# Designing a nanobody against a Catenulispora DNA methyltransferase

Our target is a DNA methyltransferase from Catenulispora, or possibly one domain of it. The site combines largely hydrophobic strands with helices that carry charged side chains.

Here is the target: MIDIRDIDEPVAASQPLTRAITRYTMPGDLIVDLGCGDGRTLIEAIRADRLAIGIERNRRLAETAREAVVQATAHGGPGFAAVVVGELADVPKLIGPDSLGKATLVLVDMARVGVLGEHARVDAAEALGRFATVLDVGCALLRPGGHALVSAQSDLLDEIETAVDATSAFDMVEELCAPELGAVHRQVPAAVMRFAAAHA

And here is our starting nanobody: DVQLQESGGGLVQAGGSLRLSCAASGSINLFFLMGWWRQAPGKEREFVARIDNEGYIILADSVKGRFTISIDSAENTLALQMNRLKPEDTAVYYCFAFRFQQYWGQGTQVTVSS

Predicted starting complex, target first:
Amino acid sequence: MIDIRDIDEPVAASQPLTRAITRYTMPGDLIVDLGCGDGRTLIEAIRADRLAIGIERNRRLAETAREAVVQATAHGGPGFAAVVVGELADVPKLIGPDSLGKATLVLVDMARVGVLGEHARVDAAEALGRFATVLDVGCALLRPGGHALVSAQSDLLDEIETAVDATSAFDMVEELCAPELGAVHRQVPAAVMRFAAAHA
Amino acid sequence: DVQLQESGGGLVQAGGSLRLSCAASGSINLFFLMGWWRQAPGKEREFVARIDNEGYIILADSVKGRFTISIDSAENTLALQMNRLKPEDTAVYYCFAFRFQQYWGQGTQVTVSS
Repeated sequence: MIDIRDIDEPVAASQPLTRAITRYTMPGDLIVDLGCGDGRTLIEAIRADRLAIGIERNRRLAETAREAVVQATAHGGPGFAAVVVGELADVPKLIGPDSLGKATLVLVDMARVGVLGEHARVDAAEALGRFATVLDVGCALLRPGGHALVSAQSDLLDEIETAVDATSAFDMVEELCAPELGAVHRQVPAAVMRFAAAHA
Repeated sequence: DVQLQESGGGLVQAGGSLRLSCAASGSINLFFLMGWWRQAPGKEREFVARIDNEGYIILADSVKGRFTISIDSAENTLALQMNRLKPEDTAVYYCFAFRFQQYWGQGTQVTVSS
């Protein structure tokens, strides 16, 4: 049984996205997880006294995430999370205009938003198009001074950095190496990038 | 600015029933999550019940089969029906809501006498 807990613990399954919660947010802050999967980040947000909205297009995974939220709540987690079923491009409409510009942190696993294949060949144009959608959604969700933390296949990093450099909406502030963790994707080496919203 | 106001608390004998209501100053249909938490003297605040924007309901194990949570959109209220009350249900009950920040009511006292 793997139990992801505090920072500084040597945990084989430790996730850079999990550490981002306590590092880049305060209790009560809003986190949006684009492609929340089975809800692991929602559980950690609840345990860390944060507010979280998980977006998941797969109804089965969303139900699993909702059940995970139930368990974290029942075990006394002080934070709160909700799961919204929907597509990435629809997120601003799904969460409503009053919730735009409110997130302190946006989390994205590009594998879960439909970018990944198992093979070394990568369709760069398709990957960039999906990443442009991530940037647009992140920009709409984030408060001034907020961050997006994006996990992507390592062979896409140059294209992603080029796309970010071509825009003024975000600055890349950090590349976090987590190759051995496989925490965000186990089929292809992955890295985690942190972007700061450039507009105040 | 959203405000939550609880009502319906009071003194009741064990085995009795109470219905708590929580009125919101804005439309409750805009919240992703609403619910009830309670705090007994000298204890930590604990989860009681919640309902999300798709109608998915979660109840604490200690109240399953006895408590029911619901939203009345016409009255713009969240309700907690509490049946078969026990002395251990004695607490201040807080209404909670979440949209982009958390909102809490002031609490209402429920006292269950043996």

We number each chain sequentially, without an antibody scheme. Every structure you will meet is computed, and so is every effect on binding. A script picks the changes and applies them to the running best, initially our starting nanobody.

## 1. F96K/F98Y

We begin in the binder's CDR3 with F96K/F98Y. F96 rests on target F80, while F98 covers target L30, L51, A52, I53, F80, A81 and A82. Introducing the pair sharply lowers predicted affinity. No reliable pose emerges; perhaps a charge and a hydroxyl are costly to bury on this greasy surface.

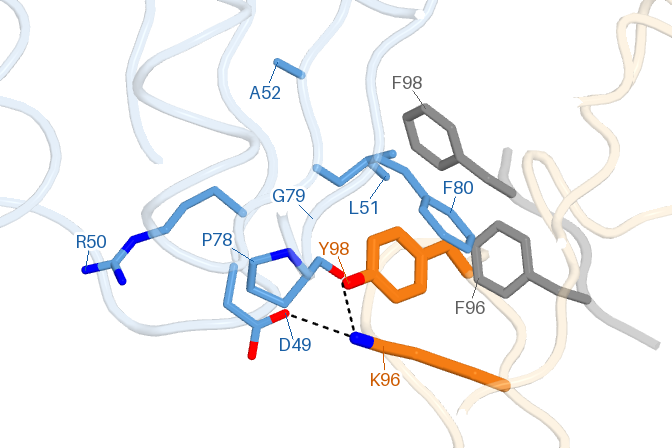
F96K/F98Y near target L51, A52 and F80, with old side chains gray, new ones orange and target residues blue. Here and below, any dashes link polar atoms that lie close in one sampled model; some don't hold up in repeat predictions, and the text doesn't count them.

## 2. F98N/Q102V

F98N/Q102V replaces that same F98, along with CDR3's Q102, which only grazes target L51 and F80. Owing to these changes, the modelled complex weakens greatly. Its arrangement is uncertain, but a small, polar asparagine seems a poor substitute for the ring.

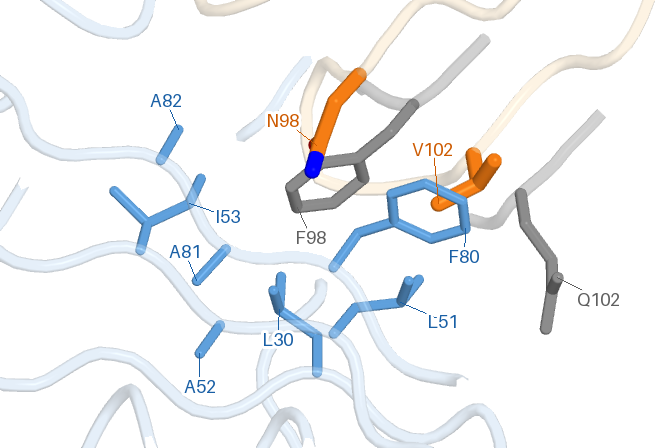
F98N/Q102V beside target L30, L51, I53 and F80.

## 3. F98N/R99G

Now F98N comes with R99G, replacing the CDR3 arginine that forms a salt bridge with target D98. With both in place, the binder is expected to bind far worse. Again we have no trustworthy pose. Losing the ring, the charge or both could explain it.

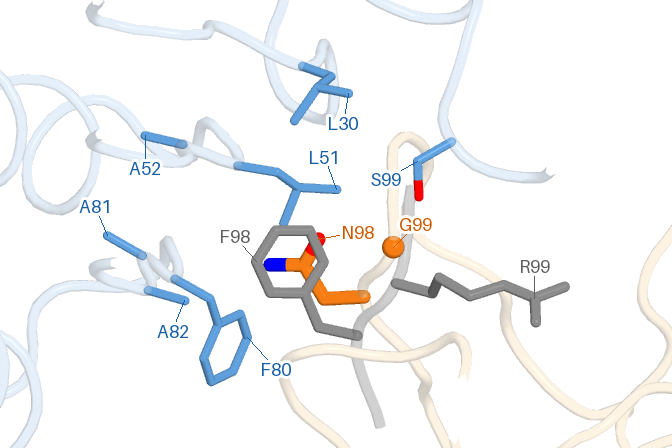
F98N/R99G with target L51, F80, A82 and S99.

## 4. I58N/F98P

I58N/F98P alters F98 and CDR2's I58, which leans on target V70 in a helix. The pair weakens predicted binding. The model cannot place the binder confidently. Both changes remove hydrophobic surface, and proline may also distort CDR3.

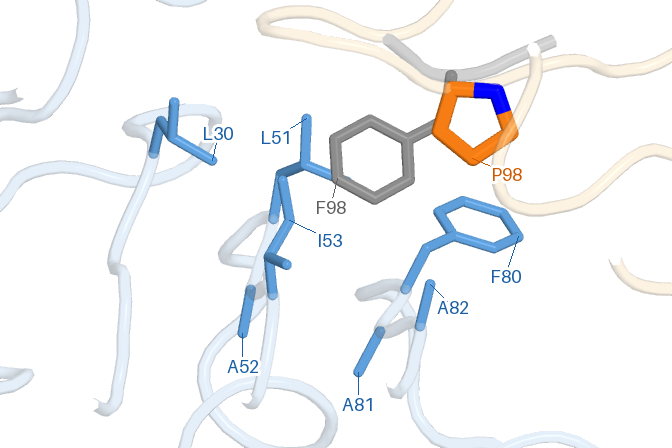
F98P against target L30, L51, I53 and F80.

## 5. Y56W/F98I

Y56W/F98I changes CDR2's Y56, which lies against target R66, and once more F98 over the strands. Introducing them lowers predicted affinity a great deal, and no dependable pose remains. Isoleucine is hydrophobic, so perhaps phenylalanine's shape matters too, though the bulkier tryptophan could be responsible.

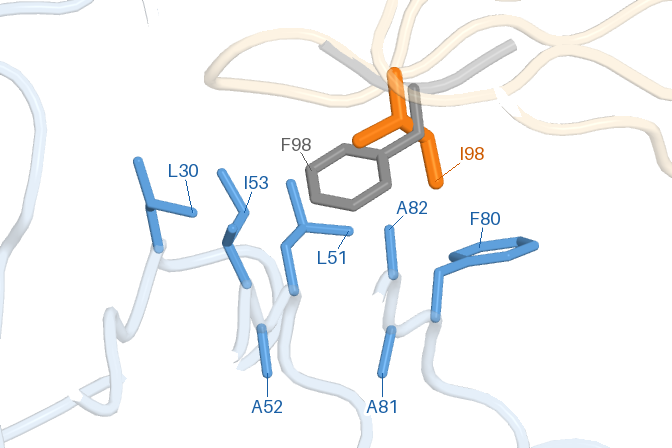
F98I among target L30, L51, I53 and A82.

## 6. F96M/F100K

F96M/F100K replaces two CDR3 rings: F96 on target F80, and F100 on target D98, S99 and K102. Owing to this pair, the computed complex weakens. Without a settled pose we can only guess that ring packing is missed, or that target K102 repels the lysine.

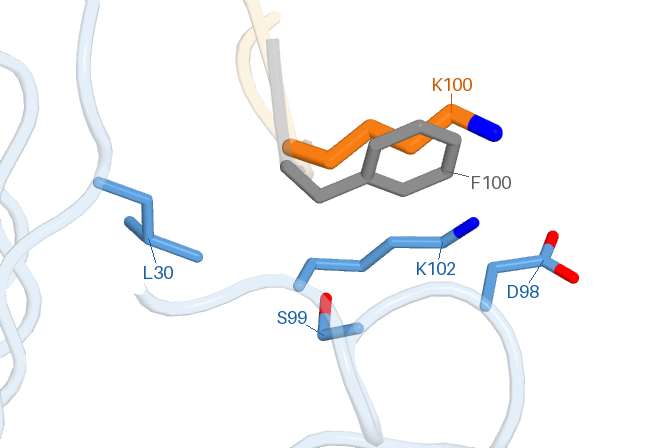
F100K near target D98, S99 and K102.

## 7. F100Y/Q102L

F100Y/Q102L revisits the binder's F100, beside target D98, S99 and K102, and Q102, at the edge of target L51 and F80. With these in place, the binder is predicted to bind far better, and this becomes the running best.

Y100 keeps the same neighbours, L102 settles onto target F80, and binder Y56 gains a hydrogen bond to target E67. Tyrosine plausibly suits polar surroundings and leucine an aromatic partner, but we cannot divide the credit.

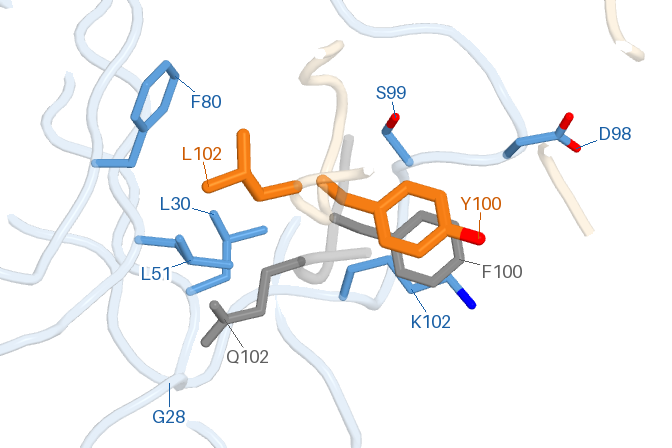
F100Y/Q102L with target F80, D98, S99 and K102.

## 8. F96R/Y100P

Building on Y100 and L102, we have F96R/Y100P. Binder F96 touches target F80, and Y100 spans target D98, S99 and K102. These changes weaken modelled binding. R96 still meets F80, but P100 reaches only target L30 and S99, and framework W37 leaves target T73. Reduced coverage or a charge beside F80 may be the cost.

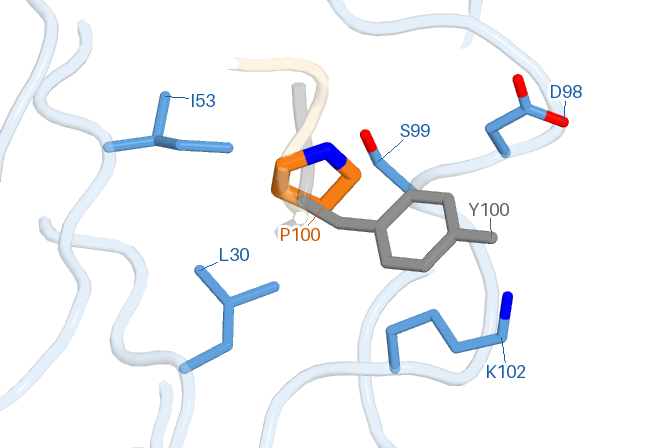
Y100P beside target L30, D98, S99 and K102.

## 9. E54L/L102P

Next is E54L/L102P. CDR2's E54 forms salt bridges with target R59 and R66 and touches V85; binder L102 sits on target F80. Introducing the pair cuts predicted affinity steeply.

L54 finds no lasting partner, P102 shifts to target L51, and binder R50 loses its hydrogen bond to the backbone of target A81. Leucine cannot hydrogen-bond to the arginines, which may explain part of this.

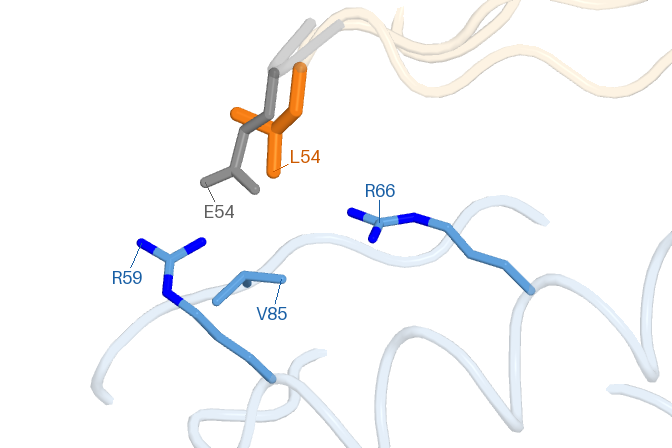
E54L near target R59, R66 and V85.

## 10. F32Y/L102H

F32Y/L102H changes CDR1's F32, nestled against target I53, V84 and I95, and L102 on target F80. Owing to these changes, the predicted complex weakens considerably.

Yet Y32 keeps its packing and adds hydrogen bonds to target S99 and the I95 backbone. H102 still touches F80, although binder I58 leaves target E67. The contacts don't readily explain this; burying polar groups may cost more than it returns.

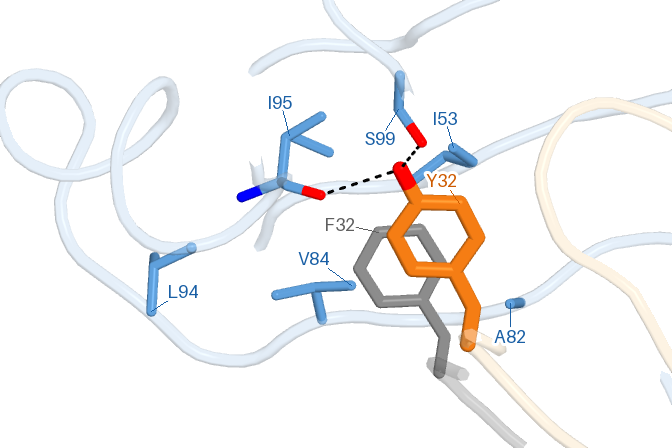
F32Y among target I53, V84, I95 and S99.

## 11. D52G/Y56K

In CDR2 we try D52G/Y56K. D52 pairs with target R66, while Y56 lies on target E63 and R66 and hydrogen-bonds to E67. With both changes in place, we expect much poorer binding from the model.

G52 has no steady partner, K56 touches only target V70, and the binder's W37, F47 and R50 lose packing on that helix. Its grip there has probably loosened.

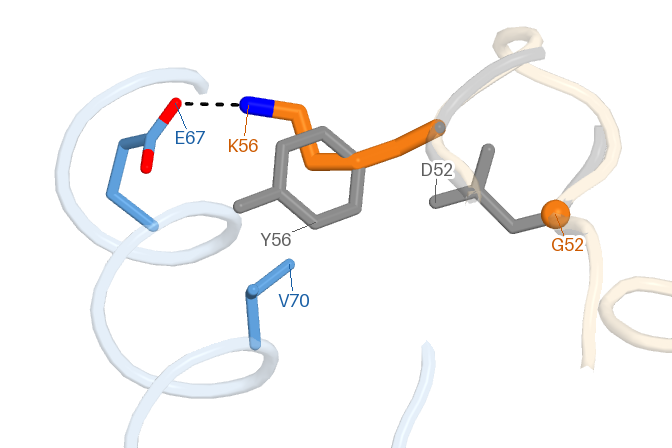
D52G/Y56K with target E67 and V70, the old binder laid onto the new pose.

## 12. R50K/Y100R

R50K/Y100R involves CDR2's R50, which touches target V70 and hydrogen-bonds to the A81 backbone, and Y100, beside target D98, S99 and K102. The pair greatly weakens predicted binding, leaving no credible pose. Lysine may miss the backbone bond, and arginine puts positive charge near target K102.

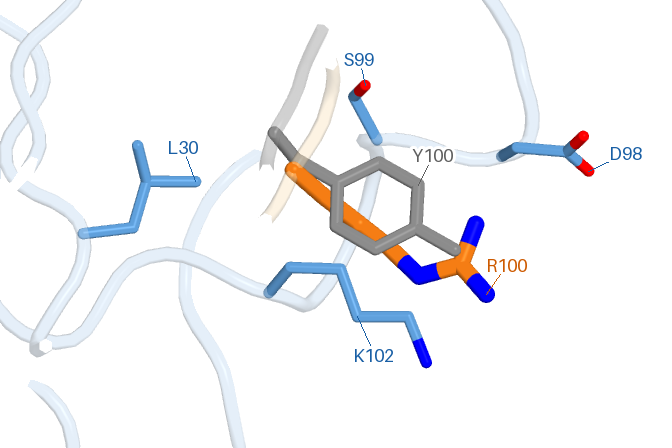
Y100R near target D98, S99 and K102.

## 13. E54Q/R99N

E54Q/R99N replaces two charged binder residues: E54, paired with target R59 and R66, and R99, resting against target D98. Introducing them raises predicted affinity, giving a new running best.

Q54 hydrogen-bonds to target R66 and the V85 backbone, and packs against V84 and V85. N99 merely brushes target I53 and S99, and binder Y56 loses its bond to target E67. Glutamine, able to donate and accept hydrogen bonds, seems the likelier contributor, though it isn't tested alone.

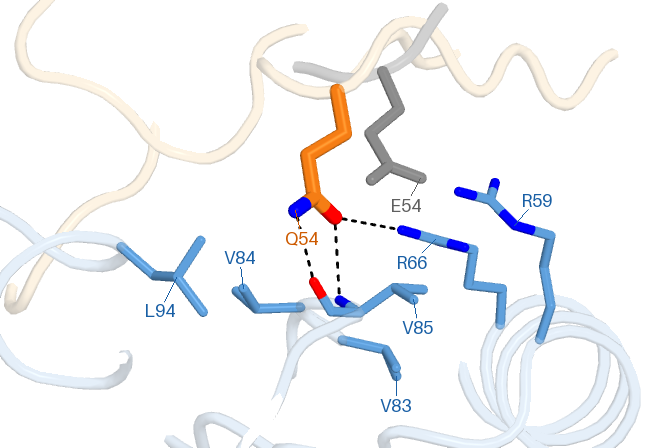
E54Q beside target R59, R66, V84 and V85.

## 14. F32N/N99S

With Q54 and N99 carried forward, we try F32N/N99S. Binder F32 now contacts target I53, I95 and S99, while N99 hardly engages. Owing to the pair, the modelled complex weakens drastically and has no convincing pose. Since N99 touches so little, we suspect the loss of hydrophobic packing at position 32.

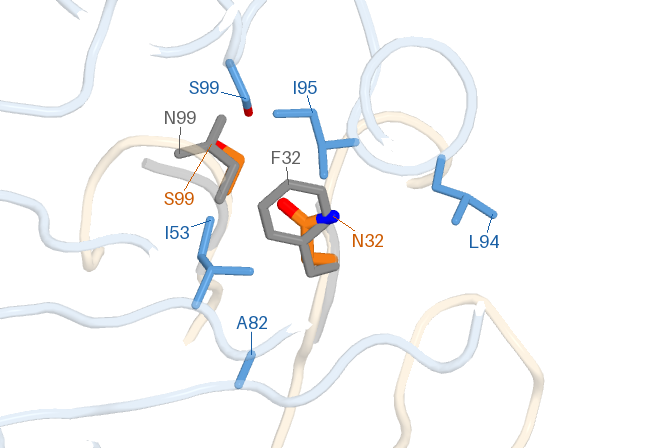
F32N/N99S with target I53, I95 and S99, the variant laid onto the earlier design's pose.

## 15. F32L/N99R

F32L/N99R takes the same binder positions, F32 against target I53, I95 and S99, and N99 skimming I53 and S99. With these in place, the binder is predicted to bind better and becomes the running best.

L32 fits against target I53, A82 and I95, and the restored R99 forms a salt bridge with target D98. Binder L33 reaches target A82, and Y56 regains its bond to target E67. Snugger packing and charge pairing could both contribute.

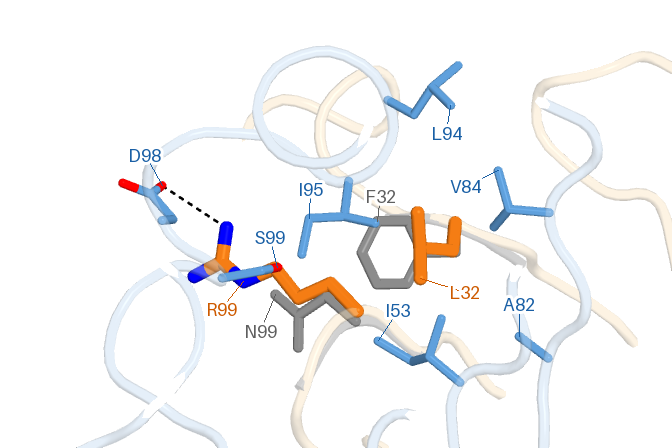
F32L/N99R with target I53, A82, I95 and D98.

## 16. R50N/D52K

From that design, R50N/D52K changes CDR2's R50, on target V70 and the A81 backbone, and D52, paired with target R66. The pair severely weakens predicted binding. N50 scarcely reaches V70, K52 has no stable contact, and binder L33 leaves target A82. Asparagine is probably too short, and R66 likely repels lysine.

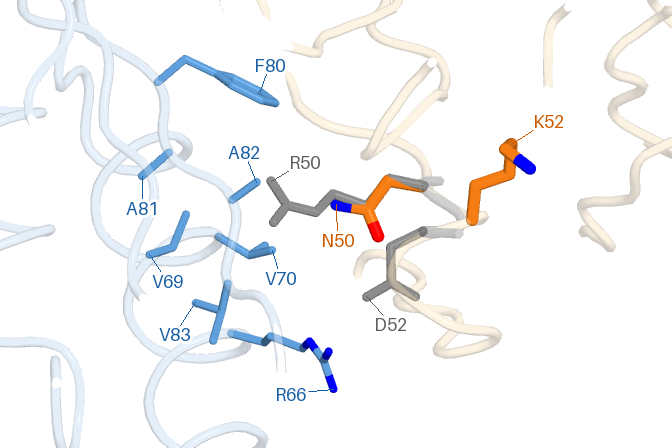
R50N/D52K near target R66, V70 and A81.

## What this target wants

The overall best is design 15, carrying F32L/E54Q/F100Y/Q102L. Its interface is modelled confidently, and its predicted binding far exceeds the start's.

Here is its sequence: DVQLQESGGGLVQAGGSLRLSCAASGSINLFLLMGWWRQAPGKEREFVARIDNQGYIILADSVKGRFTISIDSAENTLALQMNRLKPEDTAVYYCFAFRYQLYWGQGTQVTVSS

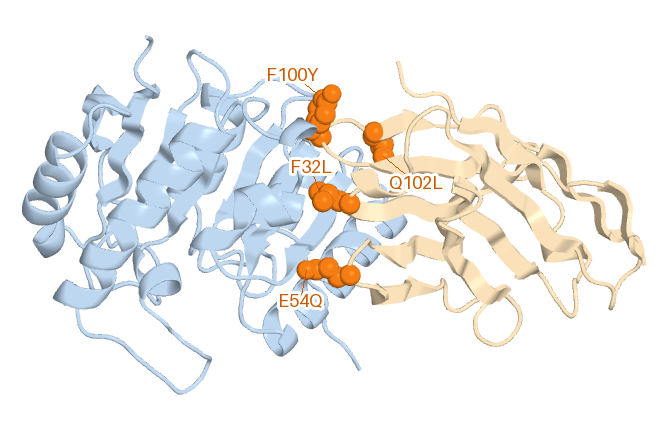
The final complex, target pale blue and binder pale orange, with side chains that differ from the start as orange spheres.

Our changes all come in pairs, so single-position preferences remain inferences. Over the target's strands, the predictions favor hydrophobic binder residues: F98 across target L51, I53, F80 and A82, F96 and L102 on F80, and L32 against I53 and I95.

Around that core they favor matched polar partners. Binder D52 and Q54 meet target R66, Y56 meets E67, and R50 reaches the A81 backbone. Binder Y100 lies along target D98, S99 and K102, while R99 pairs with D98, a useful-looking contact that design 13 manages without.

They disfavor replacing binder F98, putting polar residues at 32, removing the acid at 52, and placing positive charge or proline at 100. And extra hydrogen bonds alone do not guarantee better predicted binding.